The target was holo-[acyl-carrier-protein] synthase from Alphaproteobacteria: MIVGLGSDLIDIRRVEKTIARFGERFTERCFTEVERLKSDGRKARGASYAKRFAAKEACAKALGTGIARGVFWHEMGVVNLPGGKPTMELTGAAAVHLAALIPAGMEARIHLTITDDYPLAQAFVIIEAV

The starting design was a nanobody, numbered sequentially along its chain, as was the target: QVQLVESGGGLVQAGGSLRLSCAASGRTSSLRAMAWFRRAPGKEREFVAAILLSIRSTYYTDSVKGRFTISRDHAKNTVSLQMNSLRPEDTAVYYCAASESADLTEEEFDSWGQGTRVTVSA

Predicted starting complex, target first:
């Protein structure tokens, strides 16, 4: 049963400029350690951060909260499944909002896809109750 | 230190079922993920199933989808693998693994059980 859907499209160049201006202030505030380690190891570092930022926006839309309802950026982290397929881990307030979407006796499953075609990065999130 | 103890392995005929359990002890409060891996004779260890503990979301390798179910039992330090419709190719040593990282790549799992043998006869 699908209980949430969200997408986001972002300009990689805006994320690159933000990283250039604020550095670790931005990346530590908005991204998990896992996301930073993954992105900082990539040649296309800016694109990697942009895809993950789009994923957080898409996730917040799928939760129905947006970022402004006490859900923080670092509480929605992109992680990888074996074989490299992405998904999301939610913690803190984001996890609380997710639990509210899932009927009693069911479990959450988050489907994430991310892509980029410079200068654009895109993410789609589907939240499924299973 | 987290210690993992698997149980529930054994011999079963094709089409049968087994339930594996993994009990975690020690410093378990920092765990973010638990998973099952397996190693068939002469093959590399492969991913079977994982659960992200914060939101209880579950993930499976394609060959076991619809047949295997990973879940947390009554004690939140125990994770189970219900294996239904078993096939001879499911024959392997099954390992429980745990991670303080929510990244589910094999190298992120830093605690491992000793394994439990599952043999599926034709």
């Amino acid at each position: 049963m699908i209980v949430g859907l969200g997408s986001d499209l972002i300009d990689i160049r805006r994320v690159e400029k933000t990283i250039a201006r604020f550095g670790e202030r931005f990346t530590e505030r908005c991204f998990t350690e896992v996301e930073r380690l993954k992105s900082d190891g990539r040649k296309a570092r800016g694109a990697s951060y942009a895809k993950r930022f789009a994923a957080k926006e898409a996730c917040a839309k799928a939760l129905g909260t947006g970022i402004a309802r006490g859900v923080f950026w670092h509480e929605m982290g992109v992680v990888n499944l074996p074989g490299g397929k992405p998904t999301m881990e939610l913690t803190g307030a984001a996890a609380v909002h997710l639990a509210a979407l899932i009927p009693a006796g069911m479990e959450a499953r988050i489907h994430l896809t991310i892509t980029d075609d410079y200068p654009l990065a895109q993410a789609f999130v589907i939240i499924e109750a299973v | 230190q987290v210690q993992l103890v698997e149980s529930g392995g054994g011999l079963v005929q094709a089409g049968g079922s087994l339930r594996l359990s993994c009990a975690a002890s020690g410093r378990t409060s920092s765990l973010r993920a638990m998973a099952w891996f397996r190693r068939a004779p002469g093959k590399e260890r492969e991913f079977v199933a994982a659960i992200l503990l914060s939101i209880r979301s579950t993930y499976y390798t394609d060959s076991v989808k619809g047949r295997f179910t990973i879940s947390r039992d009554h004690a939140k330090n125990t994770v189970s693998l219900q294996m239904n419709s078993l096939r001879p190719e499911d024959t392997a040593v099954y390992y429980c693994a745990a991670s303080e990282s929510a990244d589910l790549t094999e190298e992120e799992f830093d605690s491992w059980g000793q394994g439990t043998r599952v043999t599926v006869s034709a």

The site lay across the target strands carrying Asn80, Leu81, Glu89 and Leu90, with a loop at Pro82 and a helix bearing Ala95 and Leu98. The nanobody's CDR3 met it through Leu104, which made a backbone-to-backbone hydrogen bond with target Asn80 and rested against Leu81 and Pro82. Beside it, Asp103 lay against target Asn80 and Ala102 against target Glu89, which also formed a salt bridge with Arg32 of CDR1. In CDR2, Ser54 hydrogen-bonded to the backbone of target Leu90, Ile55 nestled among target Leu90, Ala95 and Leu98, and Tyr59 leaned on target Leu81. Framework residue Phe47 covered target Pro82.

All structures and binding effects described here were inferred by computation, and none was measured.

Step 1 made the substitution D103S, and the variant was predicted to bind worse than the starting design. Asp103 in CDR3 had rested on target Asn80, and serine offered a shorter, uncharged side chain. The variant could not be placed reliably on the target, so the cause remained uncertain. The starting sequence stayed as the working design.

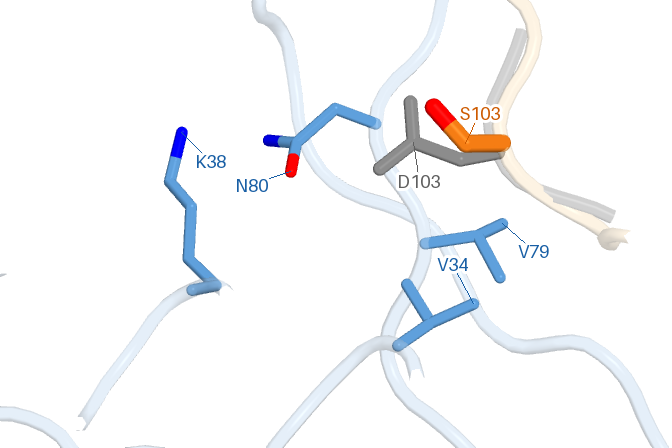
D103S, with the old side chain in gray, the new one in orange, and target Val34, Lys38, Val79 and Asn80 in blue. These views use one predicted model apiece and draw its polar contacts as dashes; the description keeps to bonds found in a majority of the models.

With R32K/L104F in step 2, predicted affinity fell. Lysine kept the charge that Arg32 had presented to target Glu89, but lacked arginine's reach and forked tip. Phenylalanine put a rigid ring where Leu104 had fitted against target Leu81 and Pro82. No dependable pose emerged, and either substitution could have been responsible. Both were dropped.

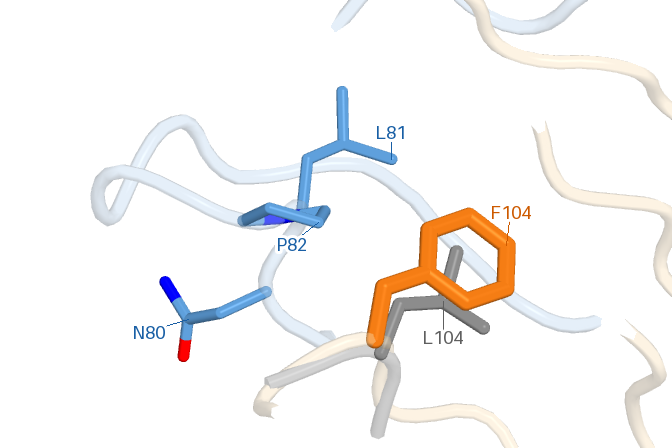
L104F, laid onto the earlier design's pose, beside target Asn80, Leu81 and Pro82.

Step 3, L104M, gave a nanobody predicted to bind more tightly. Met104 kept the backbone hydrogen bond to target Asn80 and the nonpolar contacts with Leu81 and Pro82. Because its partners were unchanged, the contacts alone did not explain the gain, although a flexible, unbranched side chain may have followed that surface more closely than leucine. L104M entered the working design.

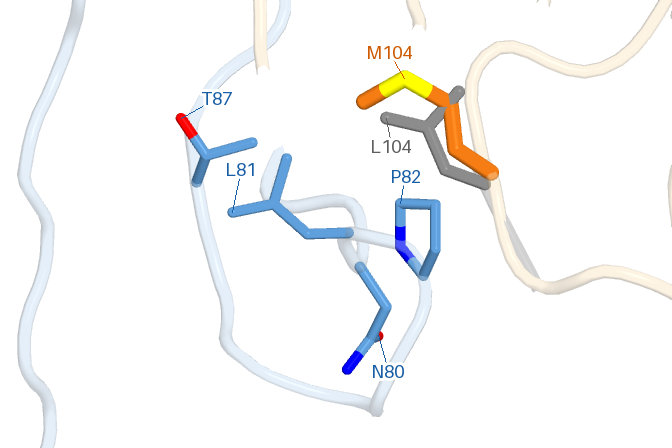
L104M with target Asn80, Leu81, Pro82 and Thr87.

Step 4 combined Y59G/S101M and was predicted to bind far worse. In the working design, Tyr59 of CDR2 lay on target Leu81 and hydrogen-bonded to Thr87, while Ser101 of CDR3 only grazed target Val34. Glycine removed the ring and its hydroxyl, and methionine added bulk at the edge of the interface. Without a trustworthy pose or separate tests, the effects could not be disentangled, and the pair was discarded.

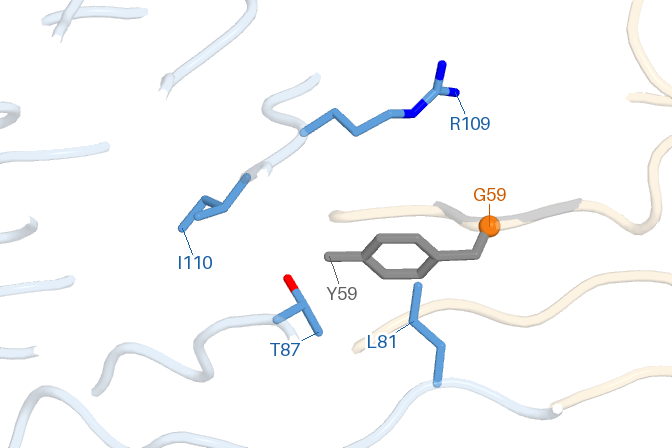
Y59G, superimposed on the earlier design's pose, with target Leu81, Thr87, Arg109 and Ile110.

Predicted affinity fell sharply with S57V/T105E in step 5. Ser57 of CDR2 had brushed target Ala108 and Arg109, and Thr105 of CDR3 had brushed target Asn80 and Leu81. One substitution traded a hydroxyl for a branched nonpolar group, and the other added length and negative charge. The complex was too uncertain to show which mattered, but light contact had been no guarantee of freedom to change. Neither was kept.

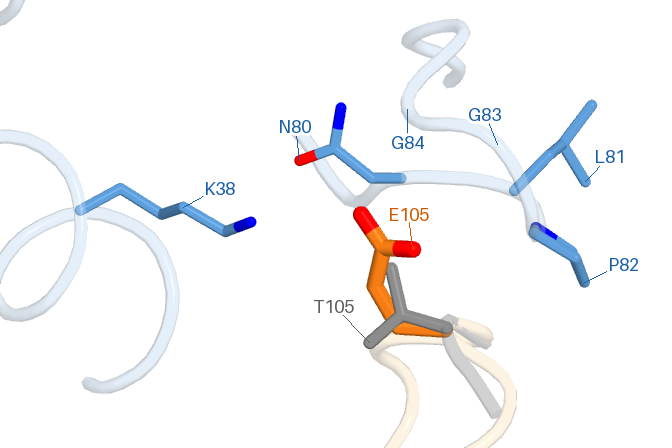
T105E near target Lys38 and the stretch from Asn80 to Gly84.

Step 6 introduced T58R/D103S, and the result was predicted to bind better. Thr58 in CDR2 had hydrogen-bonded to target Glu107 and Arg109, whereas Arg58 formed a salt bridge with Glu107 and bonded to it through its own backbone. In the working design, Asp103 had been paired with target Lys38. Ser103 gave up that salt bridge and the packing on target Asn80, but kept a hydrogen bond to the Asn80 backbone. Elsewhere, binder Ser57 gained a hydrogen bond to the backbone of target Ala108, and binder Tyr59 lost its bond to Thr87.

D103S alone had been unfavorable, which made the new charge pair a tempting explanation. That test preceded L104M, however, and T58R was never tried alone, so the gain belonged to the pair. Both were carried forward.

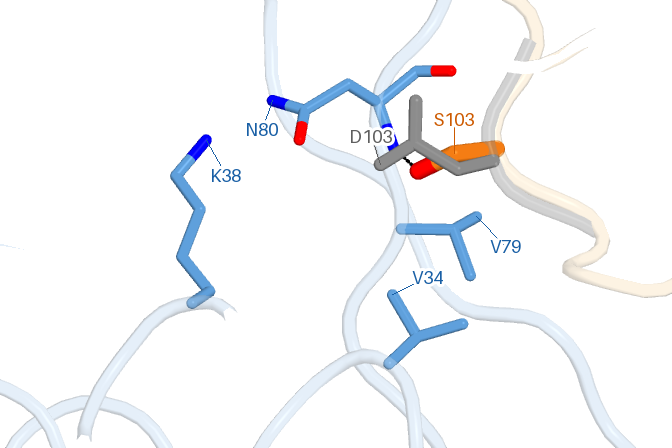
D103S among target Val34, Lys38, Val79 and Asn80.

In step 7, the T105Y variant was predicted to bind much more weakly. Thr105 had made only glancing contact with target Asn80, Leu81 and Gly84. A large aromatic ring might have disturbed the loop next to binder Met104, though no reliable pose was available to confirm it. Threonine stayed.

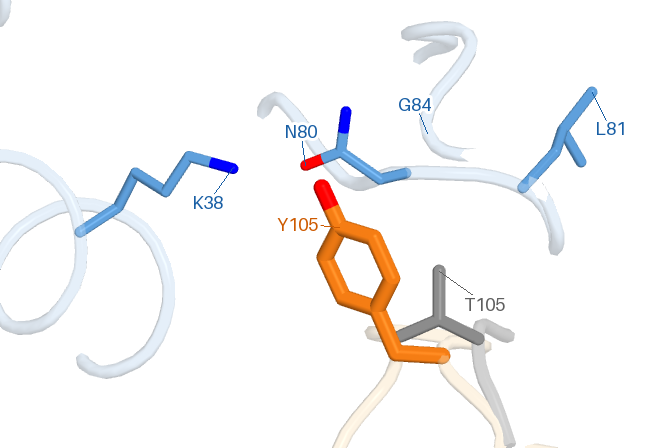
T105Y beside target Lys38, Asn80, Leu81 and Gly84.

Step 8 tried R58V, and predicted affinity fell steeply. Valine could not pair with target Glu107, and the position's backbone hydrogen bond shifted to target Arg109. Binder Ser57 and Ser103 both lost their bonds to the target backbone. Other contacts appeared: binder Arg56 took up a salt bridge with Glu107, Tyr59 regained target Thr87, and Ala102 met target Val79. These apparently did not make up for the losses, and Arg58 was retained.

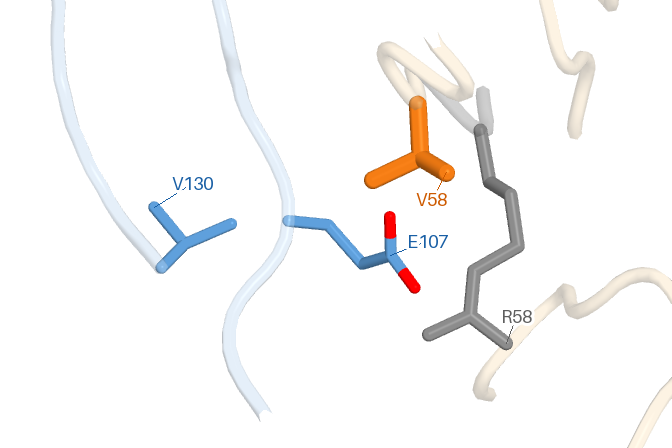
R58V with target Glu107 and Val130.

R58N, in step 9, was predicted to bind worse than the working design, though by less than R58V. Asn58 hydrogen-bonded to target Glu107 and, through its backbone, to Arg109, while binder Tyr59 again reached target Thr87. The series suggested that this acidic spot favored a positive partner over a neutral polar one, and either over a nonpolar one. Arginine kept its place.

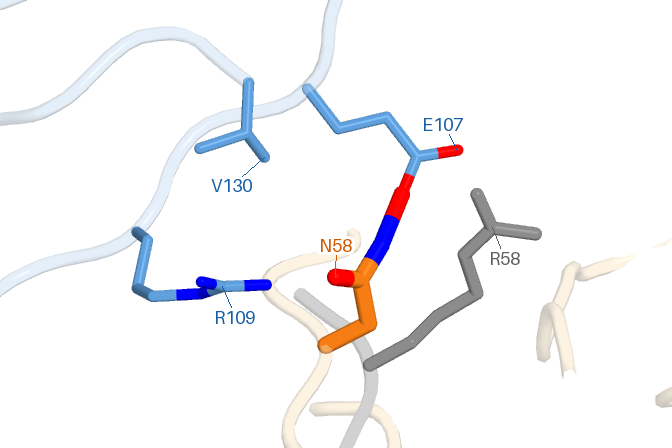
R58N with target Glu107, Arg109 and Val130.

Step 10 made S101F, which was predicted to bind far more weakly. Ser101 had sat at the fringe of target Val34 and Val79. Nonpolar neighbors can look inviting for phenylalanine, but the variant had no convincing placement. Together with the earlier pair containing S101M, this hinted that the loop had little room for bulk here. The working design was unchanged.

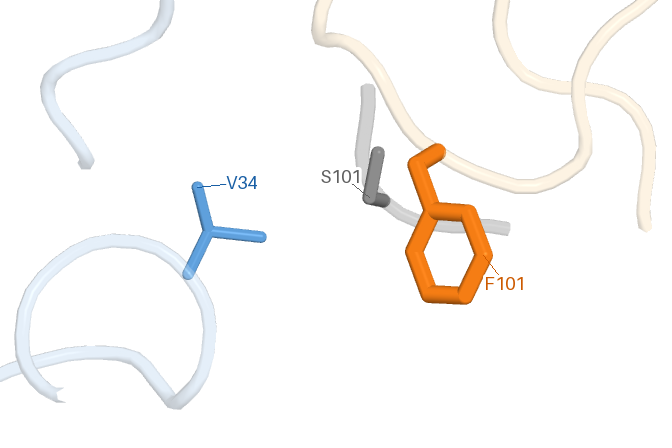
S101F next to target Val34.

With S57Y in step 11 came a large fall in predicted affinity. Ser57 had hydrogen-bonded to the backbone of target Ala108, a contact that requires a short side chain to approach closely. Tyrosine also carries a hydroxyl, but holds it much farther out and probably could not reproduce that geometry. Its own contacts were unresolved, and it was rejected.

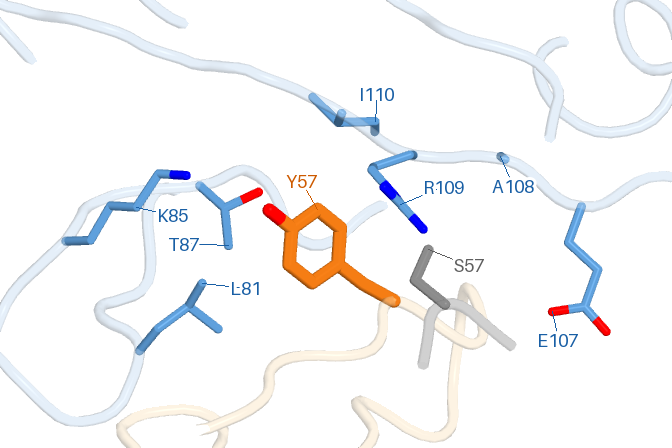
S57Y with target Leu81, Lys85, Thr87 and Glu107 through Ile110.

The T105D variant of step 12 was predicted to bind far worse. Asp105 skimmed target Asn80, Leu81 and Gly84 just as threonine had. The differences lay elsewhere: binder Ser103 lost its hydrogen bond to the Asn80 backbone, and binder Arg58 lost its backbone bond to target Glu107. Threonine's branched side chain may have helped to shape the loop, and it was kept.

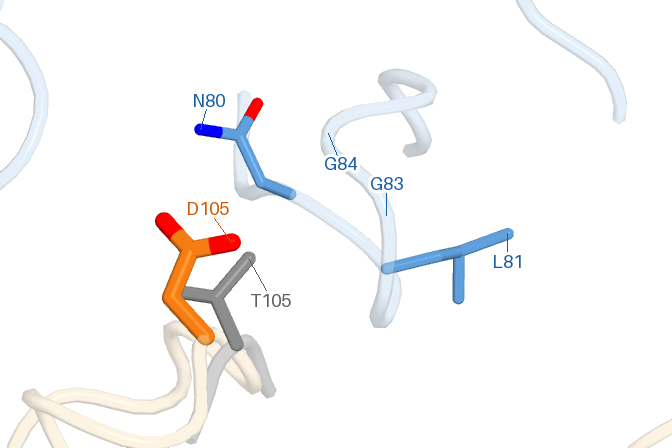
T105D near target Asn80, Leu81, Gly83 and Gly84.

Step 13 tested S57W, and predicted affinity fell a long way. Tryptophan replaced the small serine that had bonded to the backbone of target Ala108. The model gave no firm arrangement, but the outcome agreed with those for tyrosine and the pair containing valine, suggesting a need for something small and polar. Ser57 remained.

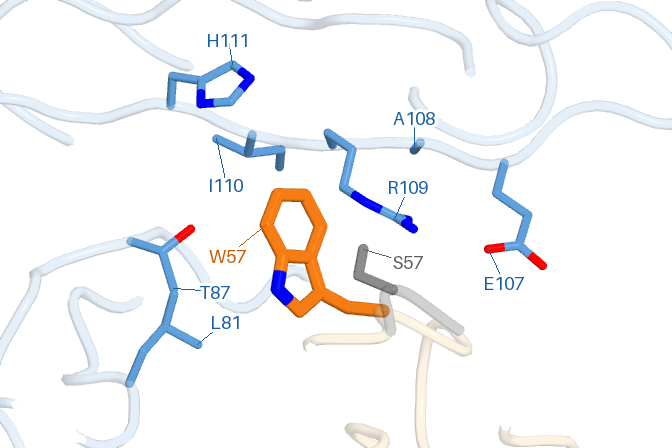
S57W with target Leu81, Thr87 and Glu107 through His111.

In step 14, S54I raised the predicted affinity. Ser54 had hydrogen-bonded to the backbone of target Leu90, whereas Ile54 settled against target Thr91. Binder Leu52 also lost its contact with target Glu89. A hydrogen bond near solvent can be worth little because water competes for it, so covering Thr91 with a nonpolar side chain may have been the better trade. S54I joined the working design.

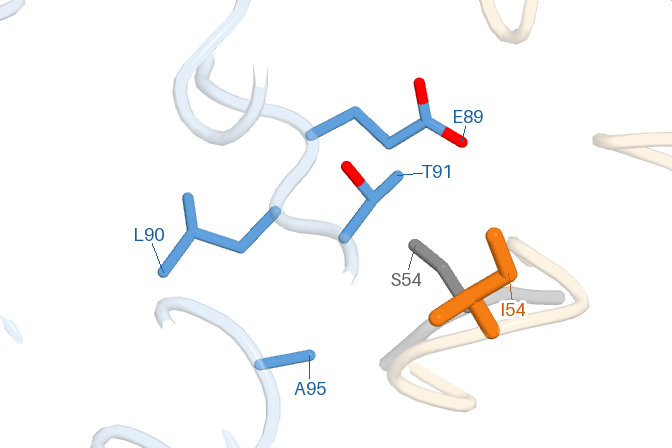
S54I beside target Glu89, Leu90, Thr91 and Ala95.

Step 15, R32H, produced a variant predicted to bind much worse. Arg32 had supplied the salt bridge to target Glu89, and histidine is shorter and mostly uncharged at neutral pH. Loss of that pairing was a likely cause, although the new complex could not be modelled with confidence. The substitution was set aside.

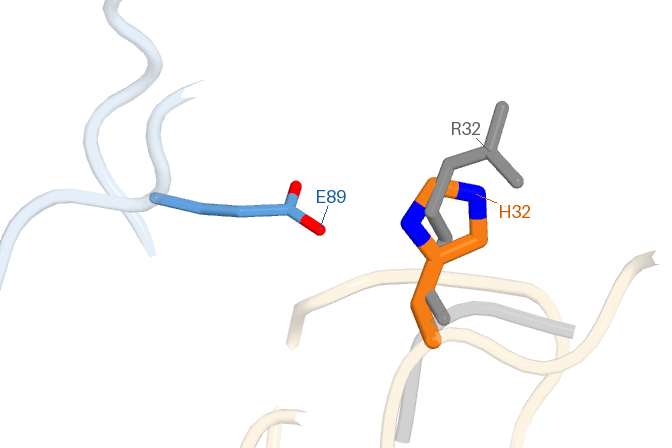
R32H with target Glu89.

The I54Y variant in step 16 was predicted to bind far more weakly. Tyr54 still lay on target Thr91 and reached Ala95 as well, but over in CDR3, Ser103 lost its hydrogen bond to the backbone of target Asn80. The larger ring may have shifted how the nanobody sat, gaining local contact at the expense of the overall fit. Isoleucine was retained.

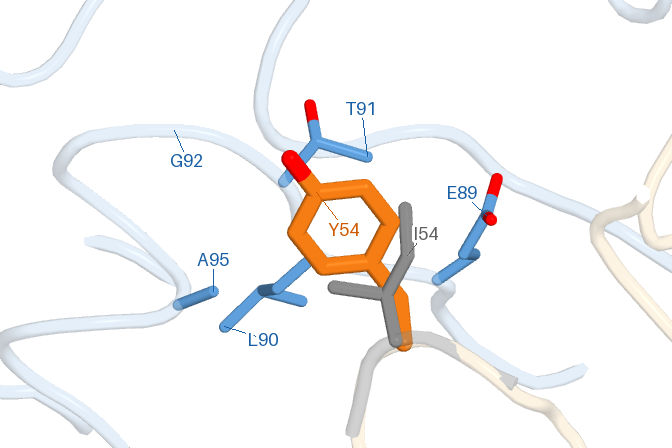
I54Y with target Glu89 through Gly92 and Ala95.

Step 17 made A102L, and predicted affinity fell heavily. Ala102 had tucked its methyl group against target Glu89, the partner of binder Arg32. Leucine could have crowded that junction, but with no credible pose this remained an inference. Alanine stayed in the working design.

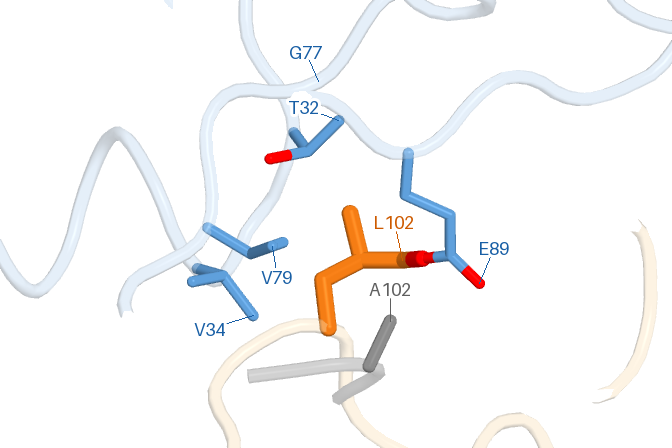
A102L among target Thr32, Val34, Gly77, Val79 and Glu89.

Step 18 repeated T105D, now with Ile54 present, and it was again predicted to bind far worse. Asp105 came lightly against target Lys38 as well as Asn80, Leu81 and Gly84, without forming a salt bridge. Binder Ser103 once more lost its bond to the Asn80 backbone, supporting the idea that position 105 acted through its neighbors. The substitution was not adopted.

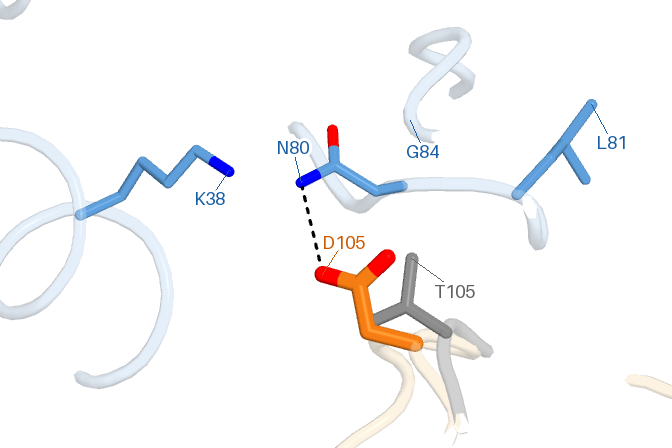
T105D beside target Lys38, Asn80, Leu81 and Gly84.

The best design overall carried S54I/T58R/D103S/L104M, had a confidently modelled interface, and was predicted to bind far better than the start: QVQLVESGGGLVQAGGSLRLSCAASGRTSSLRAMAWFRRAPGKEREFVAAILLIIRSRYYTDSVKGRFTISRDHAKNTVSLQMNSLRPEDTAVYYCAASESASMTEEEFDSWGQGTRVTVSA

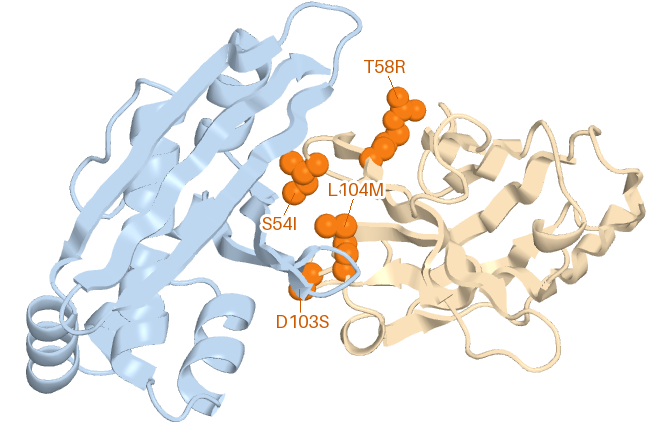
The final complex, with the target in pale blue, the binder in pale orange, and the side chains changed by S54I/T58R/D103S/L104M as orange spheres.

For this target, the predictions favored a binder that met its glutamates with arginines, Arg32 at target Glu89 and Arg58 at target Glu107. They also favored aliphatic side chains at the packing positions that were improved: Met104 on target Leu81 and Pro82, with its backbone bonded to Asn80, and Ile54 on target Thr91. Binder Ile55 on target Leu90 and Leu98, Phe47 on target Pro82 and Tyr59 on target Leu81 completed the nonpolar contact, though none was tested alone.

Small binder residues suited the places between, with Ser57 and Ser103 bonding to the target backbone at Ala108 and Asn80, and Ala102 fitting against target Glu89. Serine at 103 was favored only in the company of Arg58 and Met104. The predictions argued against aromatic rings at binder positions 54, 57, 101 and 105, extra bulk at 102, negative charge at 105, and replacing either arginine.